Nanobody substitutions against PhoU

The target is the phosphate transport system regulatory protein PhoU from Mycolicibacterium.

Target sequence: MASDLRAVVAAIKNVADVERMGALALHVAKVVRRRHPAHALPEDVNGYFAEMGRIAVEIGDTTKSVVLERDPHQAAQLRHDDDAMDDLHRHLFTVLMDREWTHDVPSAVDVTLLGRYYERFADHAVEIARRVIYQATGATEIPD

Starting nanobody, numbered sequentially along the chain: EVQLVESGGGLVQAGGSLRLSCVASGITSLSAWMAWYRQPPGNERDWVATIVGDSTNYADSVKGRFTVSRDNAKNTLYLQMNSLEPEDTATYYCWDYRKRIWGQGTLVTVSS

The predicted pose of the binder on its target:
Amino acid sequence: MASDLRAVVAAIKNVADVERMGALALHVAKVVRRRHPAHALPEDVNGYFAEMGRIAVEIGDTTKSVVLERDPHQAAQLRHDDDAMDDLHRHLFTVLMDREWTHDVPSAVDVTLLGRYYERFADHAVEIARRVIYQATGATEIPD
Amino acid sequence: EVQLVESGGGLVQAGGSLRLSCVASGITSLSAWMAWYRQPPGNERDWVATIVGDSTNYADSVKGRFTVSRDNAKNTLYLQMNSLEPEDTATYYCWDYRKRIWGQGTLVTVSS
């Protein structure tokens, strides 16, 4: 009875987080599409977005596994990937704020938006993992 | 199990050069996101350089003198250090941001 209601509420919240992750991925695709014919991202940030993209794919795969298997070790992996995404976003910001930034303002805006979209994508995945582990174990924190 | 092993440290006179290497052991390759740090004697560990894929960034104190690079075929991260100064004396560490592991460190001593 009460556990069934909690499971339904958790599923509704997980669907909402998955929908937001999808919307964030679409925003990334829109920025890339808008720039594709004439403009690549600046070379000094290409590595950052390649790595963010790879982390995002891993987050997607691990989120699926956490939902299906409810394994705390996989949930811990998501938290570590989110930390890596946050750190990478922070380092990207130091590149943008460097007085030696030589690229135009629209590029800086696009880089800022893309970094934010990746960061939020990871945040939503961690929220799903936290909810799934709580539902399965009662623990409020993802273990290390 | 993955370990990072630095090498190439040693004693060098001011104005000299050294190339440090960081090799990952085991079956896992180096992550795309690596860094070099250094710890001067009696001080905290300071950031030196970062490489993310092909993008590189340096601390102001080493810009123009140090170059970080990677050889993916050899699974090796490098730090080329030129125009060394006594202030560069430190134990140098590589850091893997994704695996969150440090290397053992390699000591660089720059004599005046």
């Amino acid at each position: 009875m009460a556990s069934d209601l909690r499971a339904v509420v958790a599923a509704i919240k997980n669907v909402a987080d998955v929908e937001r992750m999808g919307a964030l991925a679409l925003h990334v695709a829109k920025v890339v599409r808008r720039r594709h014919p004439a403009h690549a991202l600046p070379e000094d940030v290409n590595g950052y977005f390649a790595e963010m993209g790879r982390i995002a794919v891993e987050i997607g795969d691990t989120t699926k596994s956490v939902v299906l298997e409810r394994d705390p070790h996989q949930a811990a992996q998501l938290r570590h990937d989110d930390d890596a995404m946050d750190d990478l976003h922070r380092h990207l910001f130091t590149v943008l704020m460097d007085r030696e930034w030589t690229h135009d303002v629209p590029s800086a805006v696009d880089v800022t938006l893309l970094g934010r979209y990746y960061e939020r994508f990871a945040d939503h995945a961690v929220e799903i993992a936290r909810r799934v582990i709580y539902q399965a174990t009662g623990a409020t924190e993802i273990p290390d | 199990e993955v370990q990072l092993v630095e090498s190439g440290g040693g004693l060098v006179q001011a104005g000299g050069s050294l190339r440090l290497s960081c090799v990952a052991s085991g079956i896992t390759s180096l992550s795309a996101w690596m860094a070099w740090y250094r710890q001067p004697p009696g001080n905290e560990r300071d950031w030196v350089a970062t490489i993310v894929g092909d993008s590189t960034n340096y601390a102001d104190s080493v810009k123009g003198r140090f170059t970080v690079s990677r050889d993916n075929a050899k699974n090796t991260l490098y730090l080329q250090m030129n125009s060394l100064e006594p202030e560069d004396t430190a134990t140098y560490y590589c850091w893997d941001y994704r695996k969150r592991i440090w290397g053992q460190g390699t000591l660089v001593t720059v004599s005046s």

All structures and effects on binding here are computed predictions, and none is a measurement.

Round 1. When introduced into this binder, D54->S has essentially no predicted effect on binding. The binder's D54, in CDR2, only grazes target G47, and serine does the same. The negative charge has no evident partner, which probably explains why removing it matters so little. The starting sequence remains the working design.

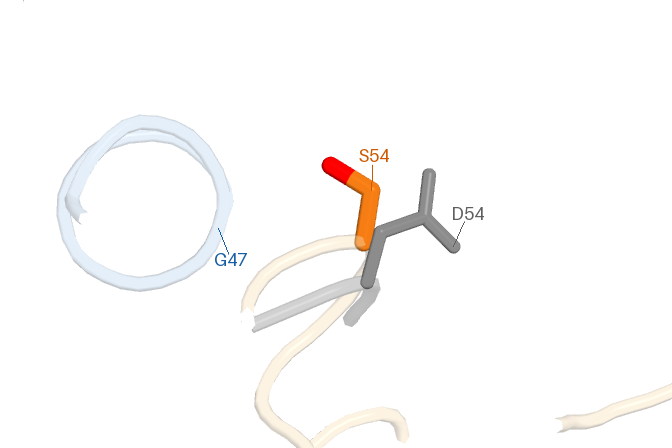
D54->S beside target G47, with the old side chain in gray, the new one in orange and target residues in blue. Dashes in these pictures mark polar contacts in a single prediction; some don't hold up in repeat predictions, and the text doesn't count them.

Round 2. Should S55->V be made, recognition of the target is expected to deteriorate. In CDR2, the binder's S55 hydrogen-bonds to the backbone of target E43, D44 and G47 and rests against Y48. The valine variant has no reliably modelled binding mode. Valine lacks a hydroxyl and is branched, so it probably suits this close approach to a helix backbone poorly. Serine stays.

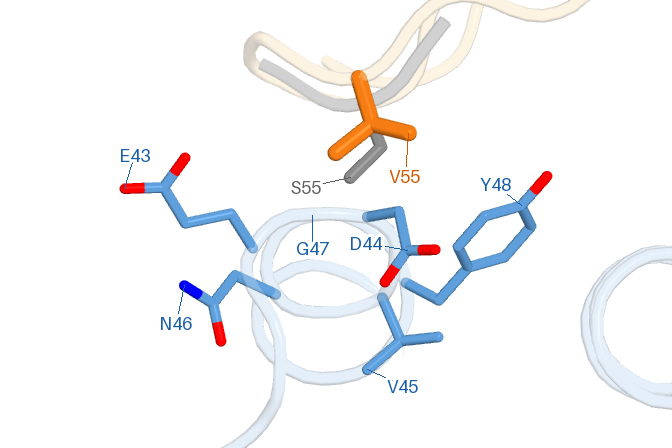
S55->V with target residues E43 through Y48.

Round 3. Following N57->S, the complex shows about the same predicted binding. The binder's N57, also in CDR2, makes a hydrogen bond to target Y48, whereas the shorter serine hardly reaches that residue. The bond therefore seems to contribute little. The working design keeps asparagine.

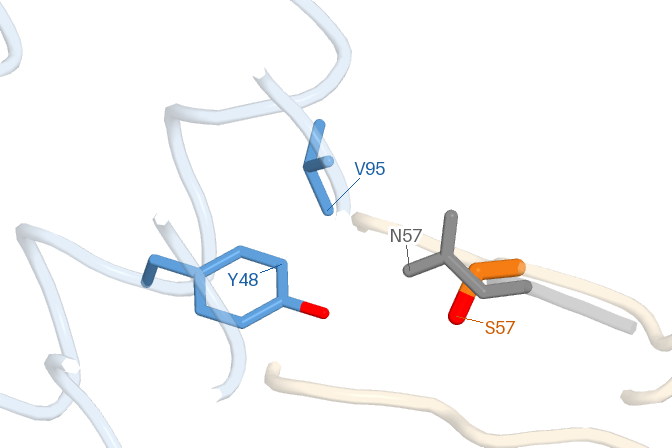
N57->S with target Y48 and V95.

Round 4. If you make R98->N in this binder, predicted binding goes down sharply. The binder's R98, in CDR3, forms salt bridges with target E51, E58 and D81 and lies against I55, although the positively charged target R54 is also close. With asparagine, the nanobody cannot be placed with confidence. A short, neutral side chain presumably cannot replace the reach and charge that arginine brings to this acidic cluster. R98 is retained.

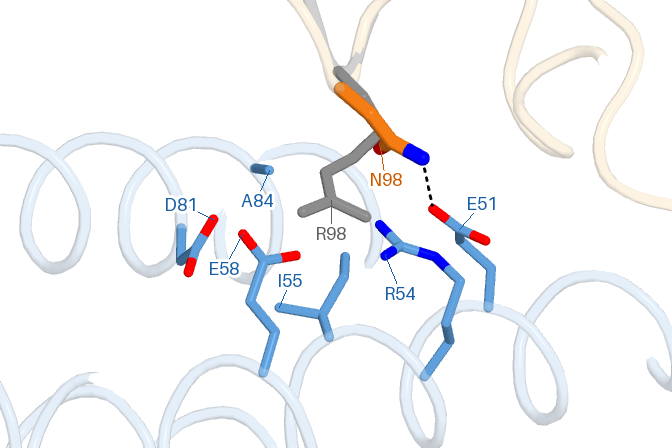
R98->N with target E51, R54, I55, E58, D81 and A84.

Round 5. When introduced into this binder, A32->V leaves predicted binding roughly as it is. The binder's A32, in CDR1, has only glancing contact with target E51 and R54, and valine merely brushes E51. The extra hydrophobic bulk apparently finds nothing to fill beside these charged residues, and it is not carried forward.

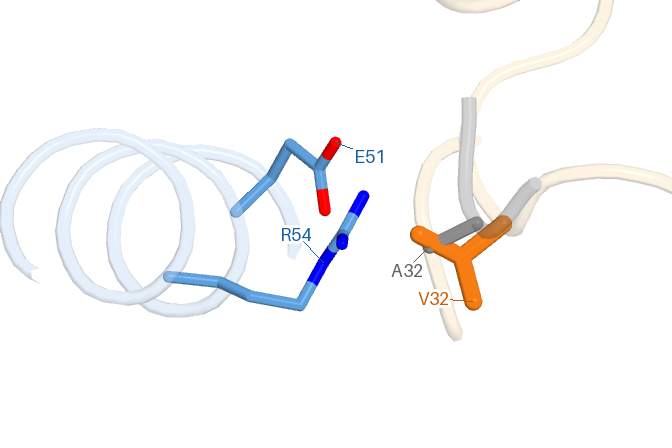
A32->V with target E51 and R54.

Round 6. Should T50->D be made, recognition of the target is predicted to continue largely unaltered. The binder's T50, in CDR2, scarcely meets target H91. Aspartate hydrogen-bonds to both Y48 and H91 and packs against them, yet these contacts bring no clear benefit. One possibility is that the cost of stripping water from a carboxylate offsets the new bonds. The working design is still the starting sequence.

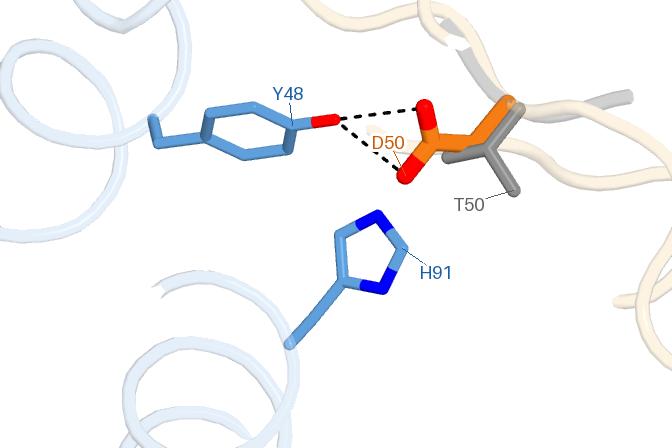
T50->D with target Y48 and H91.

Round 7. Following W33->Y, the complex shows greatly improved predicted binding. The binder's W33, in CDR1, lies against target A84, D87 and L88. Tyrosine keeps the packing on D87 and L88, trades A84 for E51, and hydrogen-bonds to the backbone of D87 and L88. Elsewhere, binder R100 gains contact with target H80, while three interactions disappear: binder S55 with the target E43 backbone, binder N57 with target Y48, and binder K63 with target E100. The smaller ring may let the nanobody settle better against the helices, though these contacts alone cannot separate ring size from the new hydrogen bonds. The Y33 variant becomes the working design.

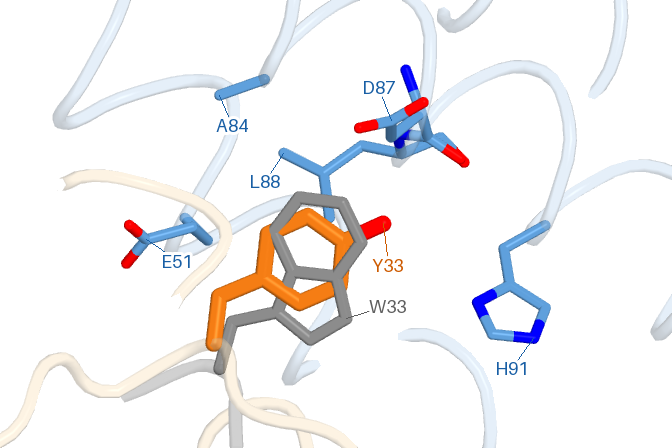
W33->Y with target E51, A84, D87, L88 and H91.

Round 8. If you make V52->I in this binder, binding is expected to go down. Valine and isoleucine at this CDR2 position both pack against target G47, Y48, E51 and L88, and the differences lie elsewhere. Binder S55 loses its hydrogen bond to the target D44 backbone and its contact with Y48, and framework K63 loses a salt bridge to target D98. The extra carbon probably crowds a snug site and shifts the loop. Valine stays.

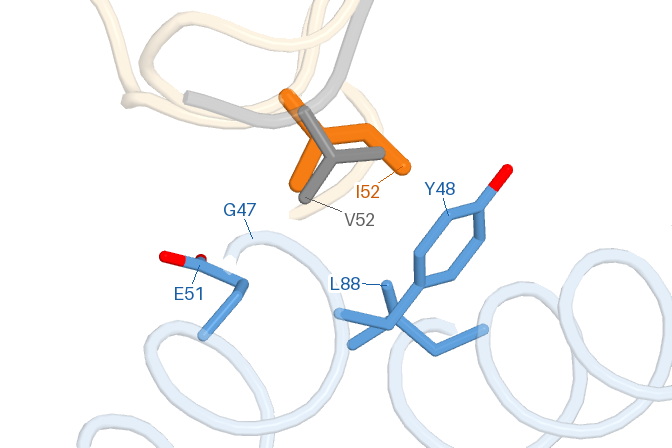
V52->I with target G47, Y48, E51 and L88.

Round 9. When introduced into this binder, Y97->D severely impairs predicted binding. In the working design, this CDR3 tyrosine rests on target D87, and the aspartate variant yields no dependable model of the complex. The substitution removes a broad aromatic surface and brings a negative charge toward an acidic residue, either of which could be responsible. Y97 is kept.

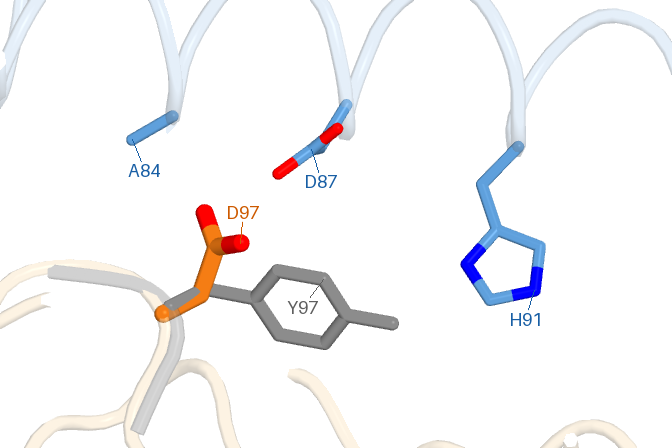
Y97->D, laid onto the earlier design's pose, with target A84, D87 and H91.

Round 10. Should N57->R be made, recognition of the target is predicted to weaken. The binder's N57 now only skims target Y48, H91, T94 and V95. Arginine reaches further, packing against V95 and forming a salt bridge with target D98. These look like useful additions, so the contacts do not explain the result. Asparagine remains in the working design.

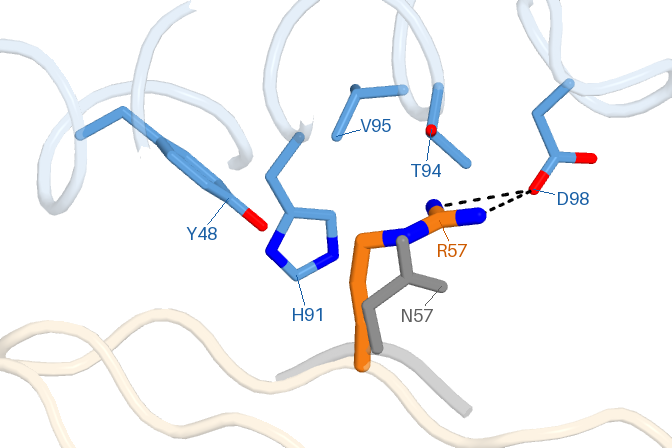
N57->R with target Y48, H91, T94, V95 and D98.

Round 11. Following T50->H, the complex shows improved binding in the prediction. Where the binder's threonine makes only marginal contact with target H91, histidine packs against both Y48 and H91 and hydrogen-bonds to Y48. A flat, largely uncharged polar ring plausibly suits these aromatic neighbours. Aspartate reached the same residues in round 6 without a gain, although that design still carried W33, so the comparison is imperfect. H50 joins Y33 in the working design.

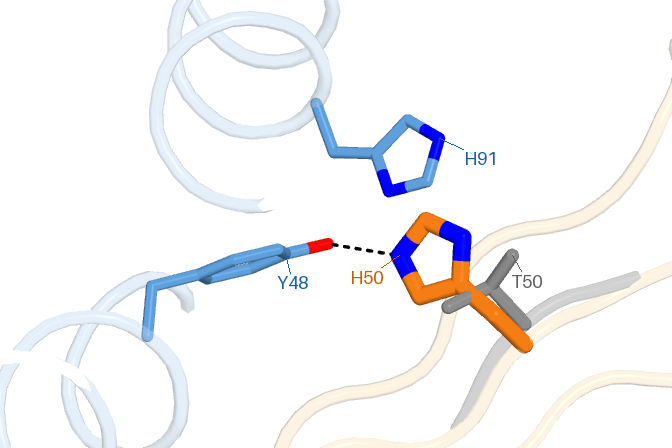
T50->H with target Y48 and H91.

Round 12. If you make R100->V in this binder, predicted binding drops steeply. The binder's R100, in CDR3, lies along target H80 and D83 and forms a salt bridge with D87. No convincing placement emerges for the valine variant. A short hydrophobic side chain offers nothing to the acidic residues here and probably cannot span the distance to them. Arginine stays.

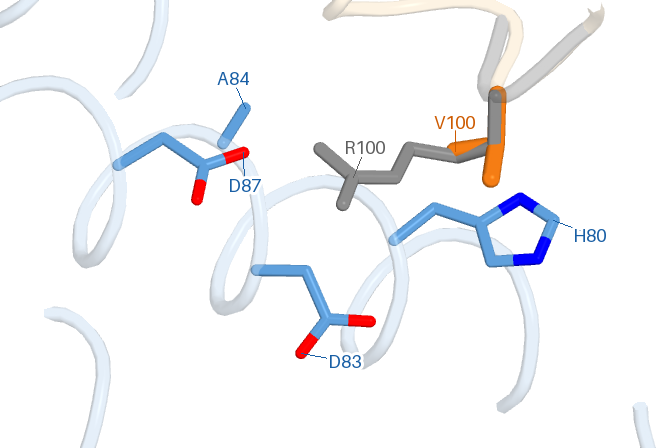
R100->V, laid onto the earlier design's pose, with target H80, D83, A84 and D87.

Round 13. When introduced into this binder, R100->Y impairs predicted binding. Tyrosine preserves arginine's contact with target H80 but loses both the packing on D83 and the salt bridge to D87. Elsewhere, binder V52 picks up contact with target L88, and binder R98 comes close to the like-charged target R54. The setback is smaller than with valine, suggesting that a large side chain does part of the job at position 100 and the positive charge adds to it. R100 is retained.

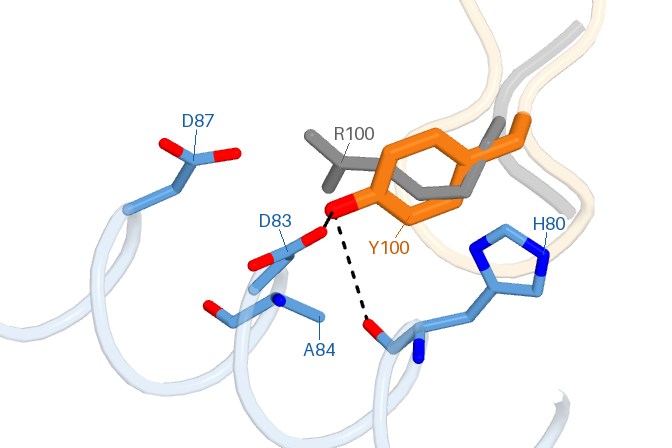
R100->Y with target H80, D83, A84 and D87.

Round 14. Should V52->R be made, recognition of the target is expected to deteriorate greatly. The binder's V52 sits against target G47, Y48 and E51, and with arginine there the modelled complex is too uncertain to read contacts from. Although E51 could in principle pair with a positive charge, the results for isoleucine and arginine together suggest there is little room for anything larger than valine. V52 stays.

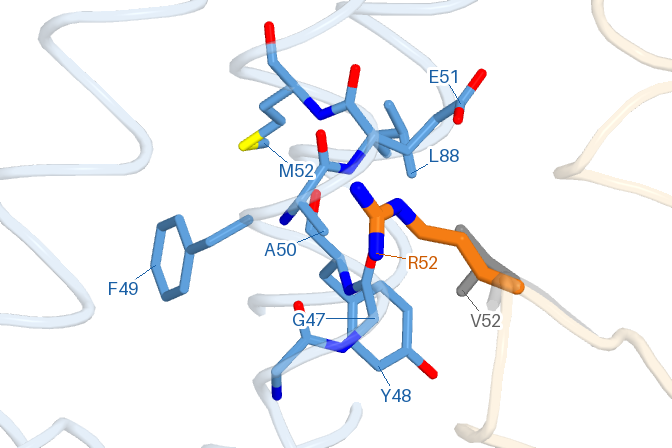
V52->R, laid onto the earlier design's pose, with target N46 through M52 and L88.

Round 15. Following Y33->F, the complex shows essentially unchanged predicted binding. In the working design, binder Y33 packs against target E51, D87 and L88 and hydrogen-bonds to H91 and to the backbone of D87 and L88. Phenylalanine makes none of those bonds but packs against D87, L88 and H91. Target H91 also gains packing from binder W47 and a hydrogen bond from binder Y97, which may compensate. The hydroxyl thus appears dispensable, and the gain in round 7 more likely comes from exchanging tryptophan for a single ring. The working design keeps tyrosine.

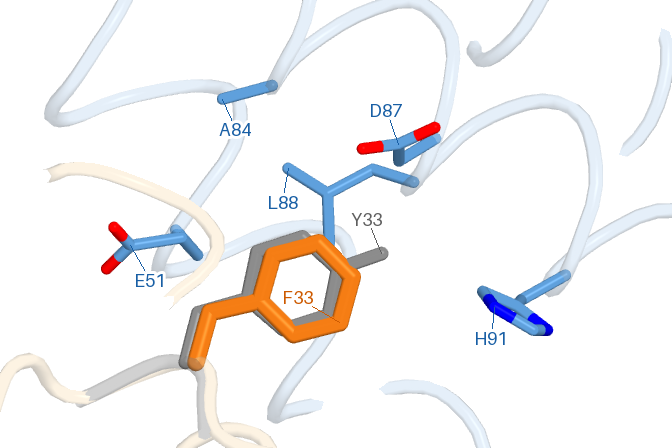
Y33->F with target E51, A84, D87, L88 and H91.

Round 16. If you make Y97->L in this binder, predicted binding falls a long way. The binder's Y97 now rests on target D87 and H91. Leucine instead packs against A84, D87 and L88, while binder Y33 loses its packing on E51 and D87 and its hydrogen bond to the D87 backbone. Leucine may be intruding on the surface that Y33 uses. Since aspartate also fares badly, this position seems to need the shape of an aromatic ring, and Y97 is kept.

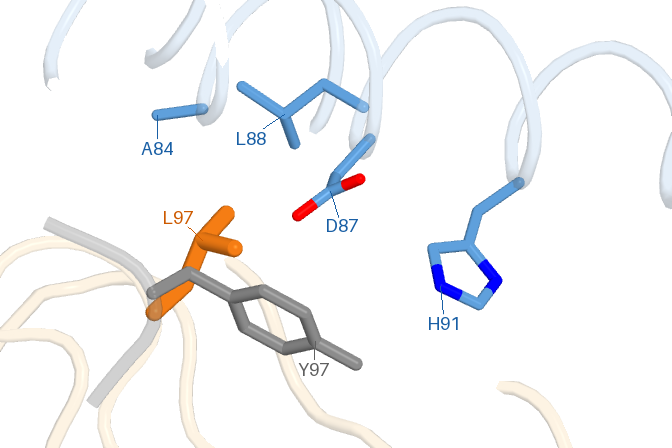
Y97->L with target A84, D87, L88 and H91.

Round 17. When introduced into this binder, H50->K strongly impairs predicted binding. The binder's H50 packs against target Y48 and H91 and hydrogen-bonds to Y48, whereas the lysine variant has no trustworthy binding mode. Threonine and aspartate are both tolerated here in earlier designs, so loss of the ring is probably not the whole cause. A long, positively charged side chain may be hard to accommodate between these neighbours. Histidine stays.

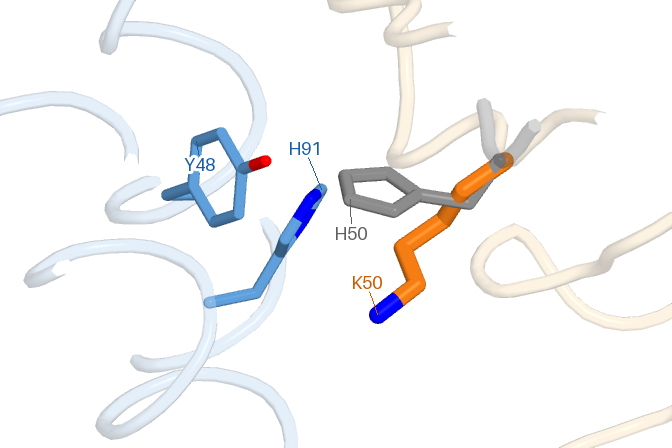
H50->K with target Y48 and H91.

The best design overall carries W33->Y/T50->H. It is predicted to bind far better than the starting nanobody, and its interface is modelled with confidence.

Final sequence: EVQLVESGGGLVQAGGSLRLSCVASGITSLSAYMAWYRQPPGNERDWVAHIVGDSTNYADSVKGRFTVSRDNAKNTLYLQMNSLEPEDTATYYCWDYRKRIWGQGTLVTVSS

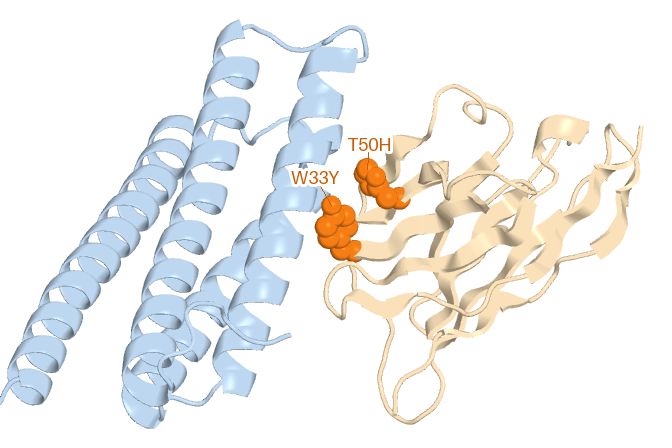
The whole final complex, with the target in pale blue, the binder in pale orange and the side chains that differ from the start as orange spheres.

Against this helical, acid-rich face of PhoU, the predictions favor two arginines in the binder's CDR3. R98 pairs with target E51, E58 and D81, and R100 pairs with D87 while lying along H80 and D83. Every neutral replacement tried at these positions lowers predicted binding.

Around target Y48, D87, L88 and H91, the predictions favor rings. Binder position 33 does much better with a single aromatic ring than with tryptophan, and tyrosine and phenylalanine serve about equally. Position 97 prefers tyrosine by a wide margin over aspartate or leucine. Position 50 does best with histidine and poorly with lysine.

Near target G47, the predictions favor small binder side chains: valine at 52, where isoleucine and arginine appear too large, and serine at 55, where valine cannot offer a hydroxyl to the target backbone. Binder positions 32, 54 and 57 accept the small replacements tried without benefit. Despite the target's acidity, the predictions argue against adding positive charge in CDR2, whether as lysine at 50 or as arginine at 52 or 57.